# Reading a Nanobody Interface, Substitution by Substitution

The target is a reductase C-terminal domain-containing protein from Caballeronia arvi, and the chain shown may be one domain of it.

Target sequence: MAGIPRAGDAVFARTSPEDSGATVLHVRGDLLVGVETINRPRNFLLARTAINRGQRLDVDLFGQGAQPLNAALL

Starting nanobody, numbered sequentially along the chain: QVQLQESGGGLVQPGGSLRLSCAASGFTSIPLAMGWFRQAPGKEREFVAASIVVVGRPNYADSVKGRFTISTDNAKNTVYLQMNSLNSGDTAVYYCAASGGHYVNTGSESTYAYWGQGTQVTVSS

Every structure here is a computer model, and every verdict on binding is a prediction made by scoring such models, not a measurement.

## Where the CDR loops meet the target's Ala10–Thr15 strand

The first variant is Leu32Ala + His102Phe, one substitution in CDR1 and one in CDR3. It is disfavored by the calculation, so the starting design remains the baseline. In that baseline, Leu32 rests against the target's Ala13 and Thr15, while His102 pairs backbone to backbone with Thr15 and touches Pro17. With both substitutions in place, the model no longer settles either residue reliably. Alanine may simply be too small to fill leucine's place, but the pair cannot show which change matters more.

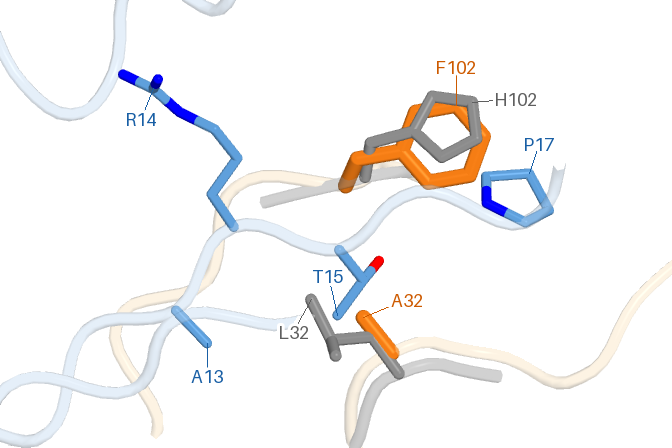
Leu32Ala and His102Phe near the target's Ala13, Arg14, Thr15 and Pro17, with the old side chains in gray, the new ones in orange and the target's residues in blue. Each close-up shows one of several predicted models, with close polar atoms joined by dashes; some don't hold up in repeat predictions, and the text doesn't count them.

Next comes Arg57Lys + Tyr103Val, in CDR2 and CDR3. This variant is much less likely to bind, by the model, and the baseline is unchanged. Arg57 forms a salt bridge with the target's Glu36 and also touches Met1; Tyr103 lies against Phe12, Arg14, Phe62 and Gly63. Neither replacement is placed with confidence. Lysine keeps the positive charge, whereas valine gives up the aromatic ring facing two target phenylalanines, so the second change looks the more costly. That remains an inference, since the two arrive together.

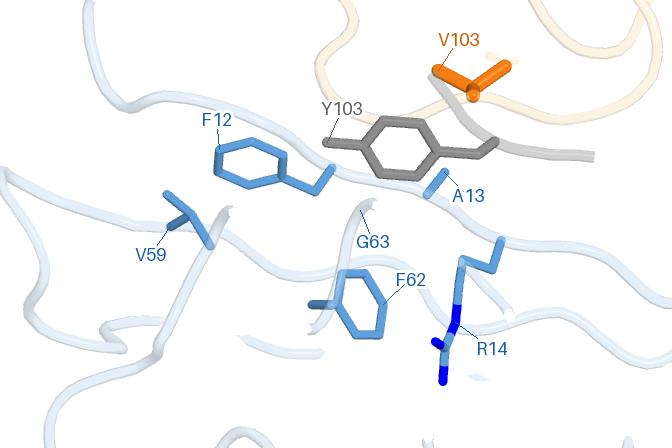
Tyr103Val, laid onto the earlier design's pose, near the target's Phe12, Arg14, Phe62 and Gly63.

The third variant, Val54Trp + Asn105Met, again pairs CDR2 with CDR3. In silico it performs about level with the baseline, which is kept. The whole pose moves. Val54 touches the target's Ile38, but Trp54 lies on Thr15 and Ala22 instead; Asn105 sits on Phe12, while Met105 reaches Ala10. Elsewhere, Ile52 gives up Ala13 and Val24, and His102 gains a backbone hydrogen bond with Ala13. Gains and losses may roughly cancel, though the contacts alone do not prove it.

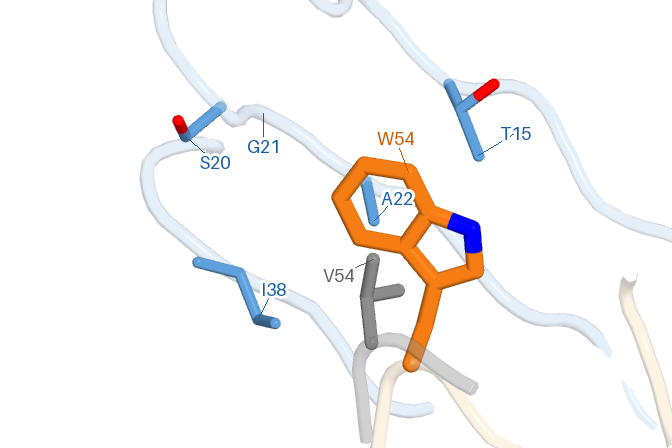
Val54Trp near the target's Thr15, Ala22 and Ile38.

Leu32Phe tests the CDR1 position by itself. It underperforms the baseline in silico and is not carried forward. Leu32 offers a compact, greasy side chain to the target's Ala13 and Thr15; Phe32 is just as nonpolar but larger, and its placement is uncertain. Because nothing else changes, the predicted loss belongs to this substitution. The likeliest reading is that the site has little room for a ring.

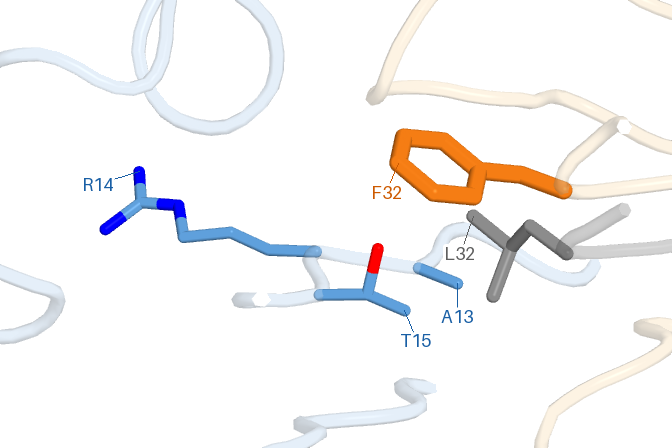
Leu32Phe near the target's Ala13, Arg14 and Thr15.

The next variant, Ile52Thr + Tyr103Phe, joins CDR2 and CDR3 changes. It is strongly disfavored by the calculation, and the baseline stays put. Ile52 packs against a nonpolar patch of the target made by Val11, Ala13 and Val24, and Tyr103 against Phe12, Arg14, Phe62 and Gly63. Both contact sets become unreliable in the model. Threonine brings a polar hydroxyl to that greasy patch, which may hurt, while phenylalanine keeps the ring at 103. Still, this pair does not separate the two effects.

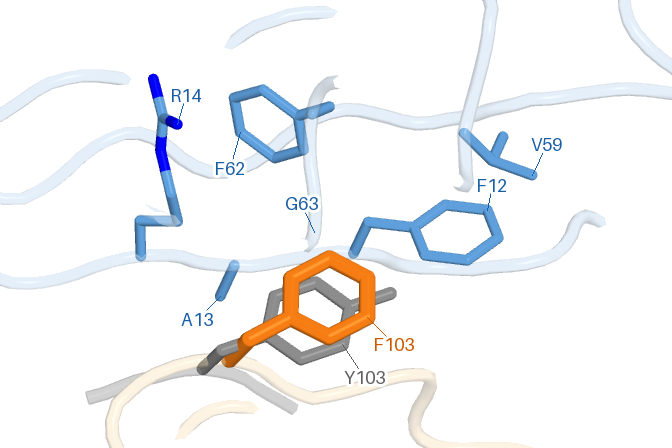
Tyr103Phe near the target's Phe12, Arg14, Phe62 and Gly63.

## Along CDR3, positions 103 to 107

Tyr103Phe + Gly107Gln places both substitutions in CDR3. The variant outperforms the baseline in silico and becomes the new baseline, so Phe103 and Gln107 are both carried forward. Phe103 keeps Phe12, Phe62 and Gly63 but lets go of Arg14. Gly107 has no steady contact with the target, whereas the side chain of Gln107 hydrogen-bonds to the backbone of Asp9. Val104 also begins to pack on Ala13. The new polar contact is a plausible source of the gain, but the credit is shared. The result also shows that Phe103 can sit in a favored design, which casts more suspicion on Thr52 in the previous pair.

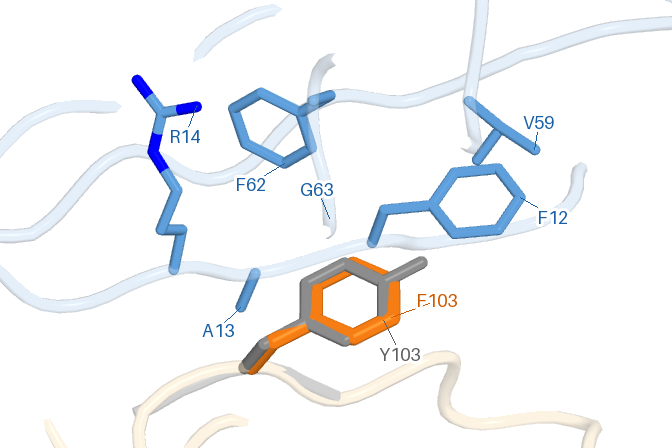
Tyr103Phe near the target's Phe12, Arg14, Phe62 and Gly63.

One position along, Val104Trp is tried alone in CDR3. By the model it is far less likely to bind, and the baseline holds. Val104 pairs backbone to backbone with the target's Ala13 and packs its side chain on the same residue. Trp104 has no dependable placement. Tryptophan is far bulkier than valine, so crowding against the strand is a reasonable inference.

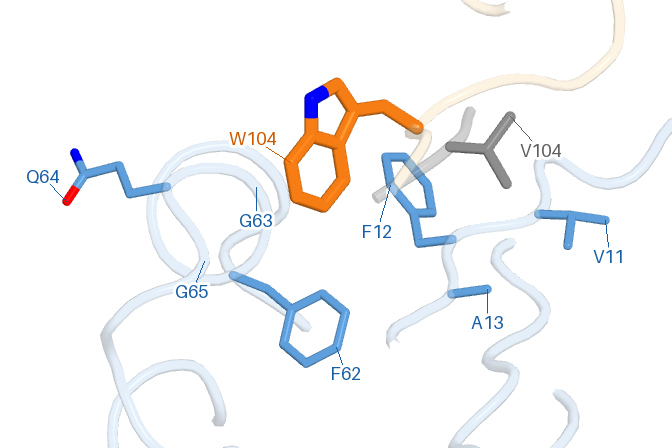
Val104Trp near the target's Val11, Phe12, Ala13 and Phe62.

Leu32Val + His102Leu returns to CDR1 together with the start of CDR3. It is disfavored by the calculation, and neither substitution is kept. Here the contacts can be read. Leu32 touches the target's Ala13 and Thr15, but the shorter Val32 touches only Thr15. Leu102 keeps the backbone hydrogen bond with Thr15 and the contact with Pro17, yet loses a further hydrogen bond that His102 makes to Thr15. A smaller nonpolar surface at 32 and a missing polar contact at 102 could both contribute.

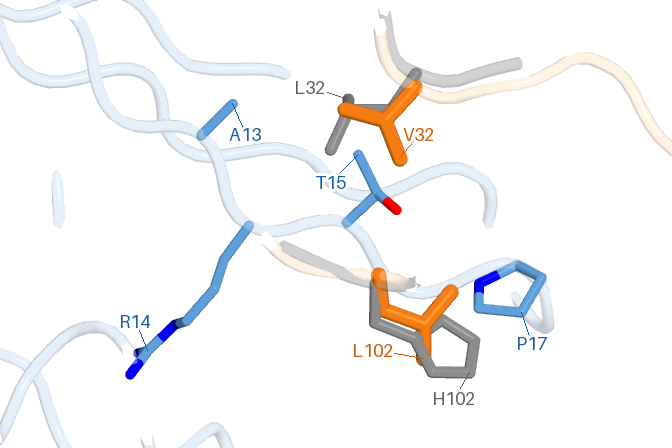
His102Leu and Leu32Val near the target's Ala13, Arg14, Thr15 and Pro17.

Val104Ala probes the same CDR3 position as the tryptophan variant, from the opposite direction in size. It, too, falls far below the baseline in silico, and Val104 stays. The modelled pairing and packing on the target's Ala13 are no longer placed with confidence. Alanine probably leaves too little side chain to pack here. Taken with tryptophan, this suggests a site that suits a mid-sized nonpolar residue.

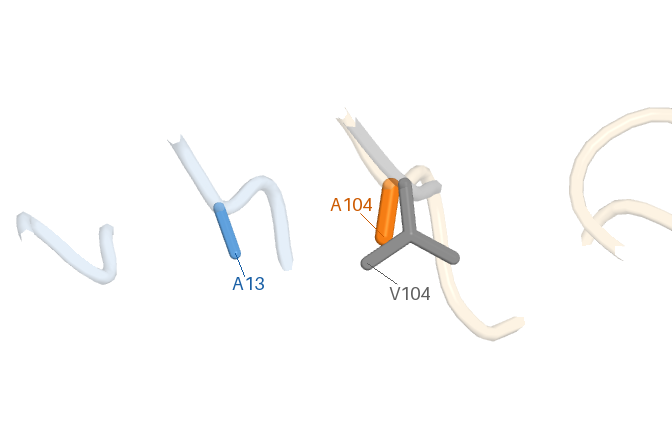
Val104Ala near the target's Ala13.

Asn105Ile changes a single residue in CDR3. The variant is less likely to bind, by the model, and Asn105 remains in the baseline. Both Asn105 and Ile105 pack on the target's Phe12, so the local contact does not explain the result. The differences lie nearby: Val55 trades Ile38 for Glu36, His102 loses its extra hydrogen bond to Thr15, and Phe103 slips off Phe62. Those weakened neighbors may account for the drop.

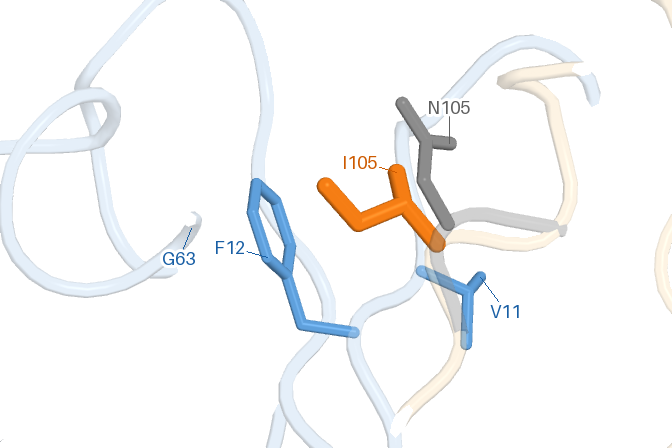
Asn105Ile near the target's Val11, Phe12 and Gly63.

Thr106Val is another lone CDR3 substitution. The calculation favors it, and Val106 joins the baseline. Thr106 pairs backbone to backbone with the target's Val11, packs on it, and adds a side-chain hydrogen bond to its backbone. Val106 keeps the pairing and the packing but gives up the side-chain bond. Valine's nonpolar surface may suit Val11 better. The contacts do not fully explain the gain, however: Leu32 picks up Arg14, while Ile52 and Asn59 leave Val11 and Tyr60 loses its backbone bond with Gly8.

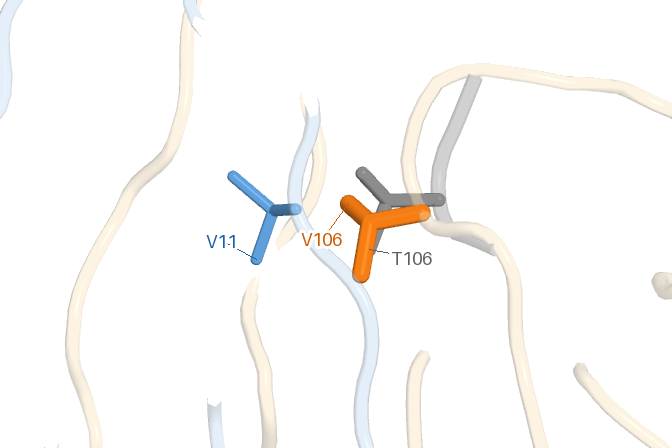
Thr106Val near the target's Val11.

## CDR1 and CDR2 beside the CDR3 strand

Leu32Lys + Ile52Thr alters CDR1 and CDR2 together. It is strongly disfavored by the calculation, leaving the baseline as it is. Leu32 now packs on the target's Ala13 and Arg14, and Ile52 on Val24. Neither Lys32 nor Thr52 finds a trustworthy position. Lysine puts a positive charge close to the target's own positively charged Arg14, a likely penalty, though the share due to each substitution is unknown.

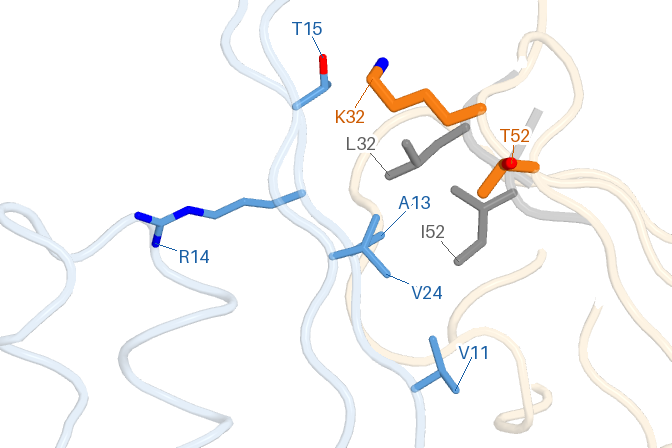
Leu32Lys and Ile52Thr, laid onto the earlier design's pose, near the target's Ala13, Arg14 and Val24.

Phe103Val takes CDR3 position 103 on its own. It greatly underperforms the baseline in silico, so Phe103 is retained. The aromatic side chain sits among the target's Phe12, Phe62 and Gly63; valine there has no well-defined pose. Unlike the earlier valine variant, this one isolates the position. The simplest inference is that the site needs the broad surface of an aromatic ring.

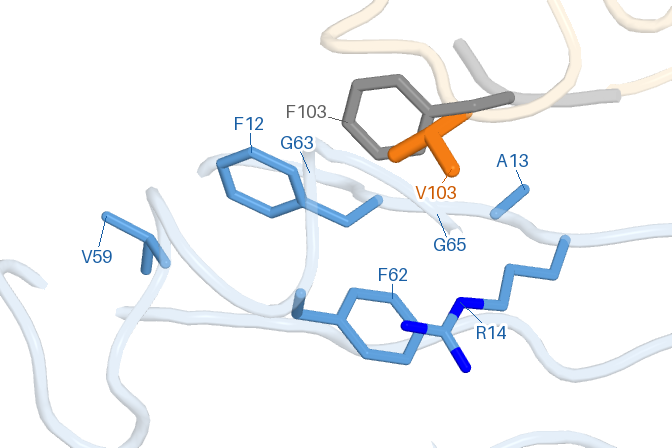
Phe103Val near the target's Phe12, Phe62 and Gly63.

Val55Pro + Val106Pro introduces a proline into CDR2 and another into CDR3. By the model, the variant is far less likely to bind, and both valines stay. Val55 packs on the target's Val24 and Ile38, while Val106 pairs with Val11 through the backbone and also packs on it. Both regions lose a confident placement. Proline lacks the backbone hydrogen that other residues have, so it may disrupt the pairing at 106; the effect at 55 cannot be separated.

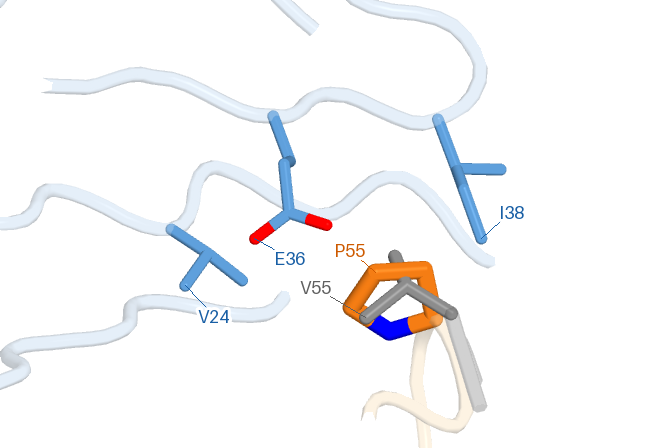
Val55Pro near the target's Val24, Glu36 and Ile38.

Leu32Trp + Val54Leu revisits CDR1 and CDR2. The calculation disfavors it heavily, and nothing is carried forward. Leu32 packs on the target's Ala13 and Arg14, whereas Val54 makes only light contact with Ala22 and Ile38. Neither new side chain is placed reliably. Tryptophan's bulk at 32 is the likelier problem, in keeping with the phenylalanine result, but leucine at 54 is not cleared.

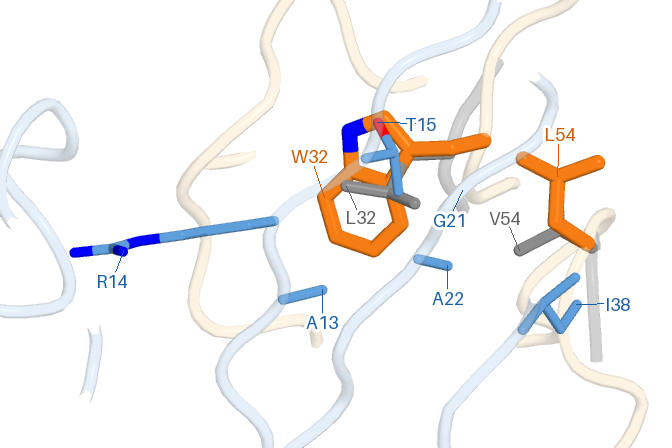
Leu32Trp and Val54Leu near the target's Ala13, Arg14, Ala22 and Ile38.

## The outer reach of CDR3 and its CDR2 neighbor

His102Arg + Asn105Arg puts two arginines into CDR3. The variant is more likely to bind than the baseline, by the model, and both substitutions are carried forward. His102 has a backbone hydrogen bond with the target's Thr15, packing on it, and a side-chain bond to the backbone of Gly63. Arg102 loses that last bond but keeps the others and adds Pro17. Asn105 only packs on Phe12; Arg105 does so too and forms a salt bridge with Asp60. Gln107 also gains contacts with Ala10 and Val11, although Val55 loses Val24 and Ile38. The opposite charges of Arg105 and Asp60 offer a sensible explanation, but the arginines are never tested apart.

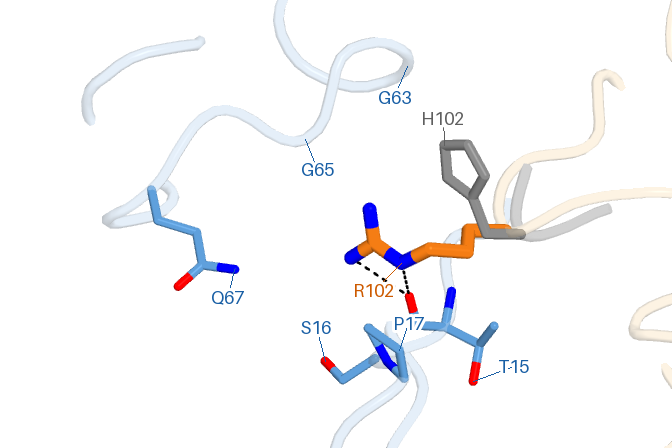
His102Arg near the target's Thr15, Pro17 and Gly63.

Ile52Lys + Arg102Leu combines CDR2 with CDR3. It lands far below the baseline in silico, and Ile52 and Arg102 remain. Ile52 packs on the target's Ala13 and Val24; Arg102 bonds to Thr15 through its backbone and packs on Thr15 and Pro17. With the substitutions, neither position is modelled with confidence. Lysine's charge is a poor match for a nonpolar patch, which may explain part of the loss, but the pair leaves the shares open.

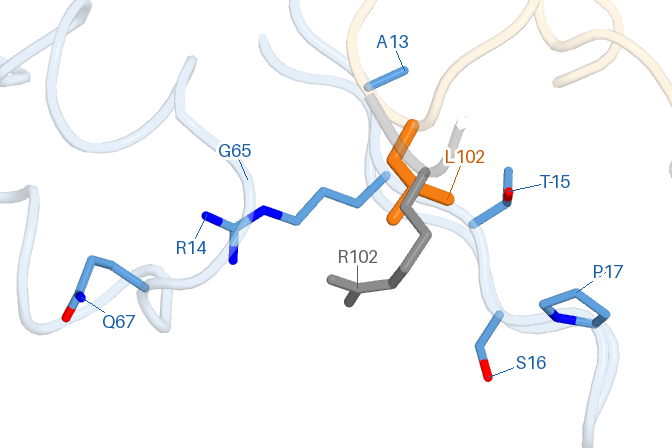
Arg102Leu near the target's Thr15, Pro17 and Gly65.

## The final design

The overall best is the last baseline, carrying His102Arg + Tyr103Phe + Asn105Arg + Thr106Val + Gly107Gln. The calculation favors it strongly over the starting design, and its modelled interface is confident.

Final nanobody: QVQLQESGGGLVQPGGSLRLSCAASGFTSIPLAMGWFRQAPGKEREFVAASIVVVGRPNYADSVKGRFTISTDNAKNTVYLQMNSLNSGDTAVYYCAASGGRFVRVQSESTYAYWGQGTQVTVSS

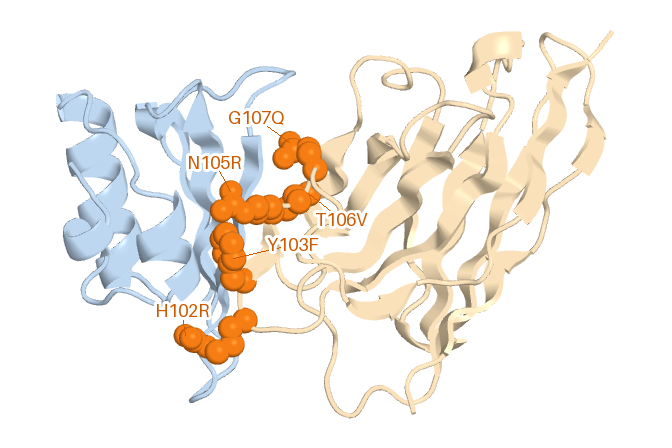
The whole final complex, with the target in pale blue, the binder in pale orange and the side chains that differ from the start as orange spheres.

## What this target wants from a binder

The predictions favor a CDR3 that runs along the target's Val11–Thr15 strand, with binder residues 102, 104 and 106 each pairing through the backbone. Between those pairings, side-chain character matters. Position 104 wants valine: alanine and tryptophan each fail alone. Position 106 favors valine over threonine, and proline is best avoided, though it was tried only alongside another proline.

Position 103 needs an aromatic ring against the target's Phe12 and Phe62. Valine fails there alone, while phenylalanine appears in the best design. At 105, arginine is attractive because it can reach Asp60; isoleucine is disfavored alone, and methionine is neutral in a pair. At 102, arginine appears in a favored pair, while phenylalanine and leucine appear only in disfavored ones. Glutamine at 107 adds polar contacts with the target's backbone, but its benefit is never isolated.

CDR1 and CDR2 supply the flanking support. Leucine is the best residue seen at 32: phenylalanine is disfavored alone, and alanine, valine, lysine and tryptophan all sit in losing pairs. Isoleucine at 52 suits the nonpolar patch around Ala13 and Val24, and every pair that replaces it with threonine or lysine does badly. Arg57 is worth keeping for its salt bridge with Glu36, although lysine there is not tested alone. Position 54 remains unsettled. Overall, the predictions favor a snug nonpolar core with positive charge placed opposite the target's acidic residues, and they warn against polar or charged intruders in the core, oversized rings at 32 and 104, and proline along the paired strand.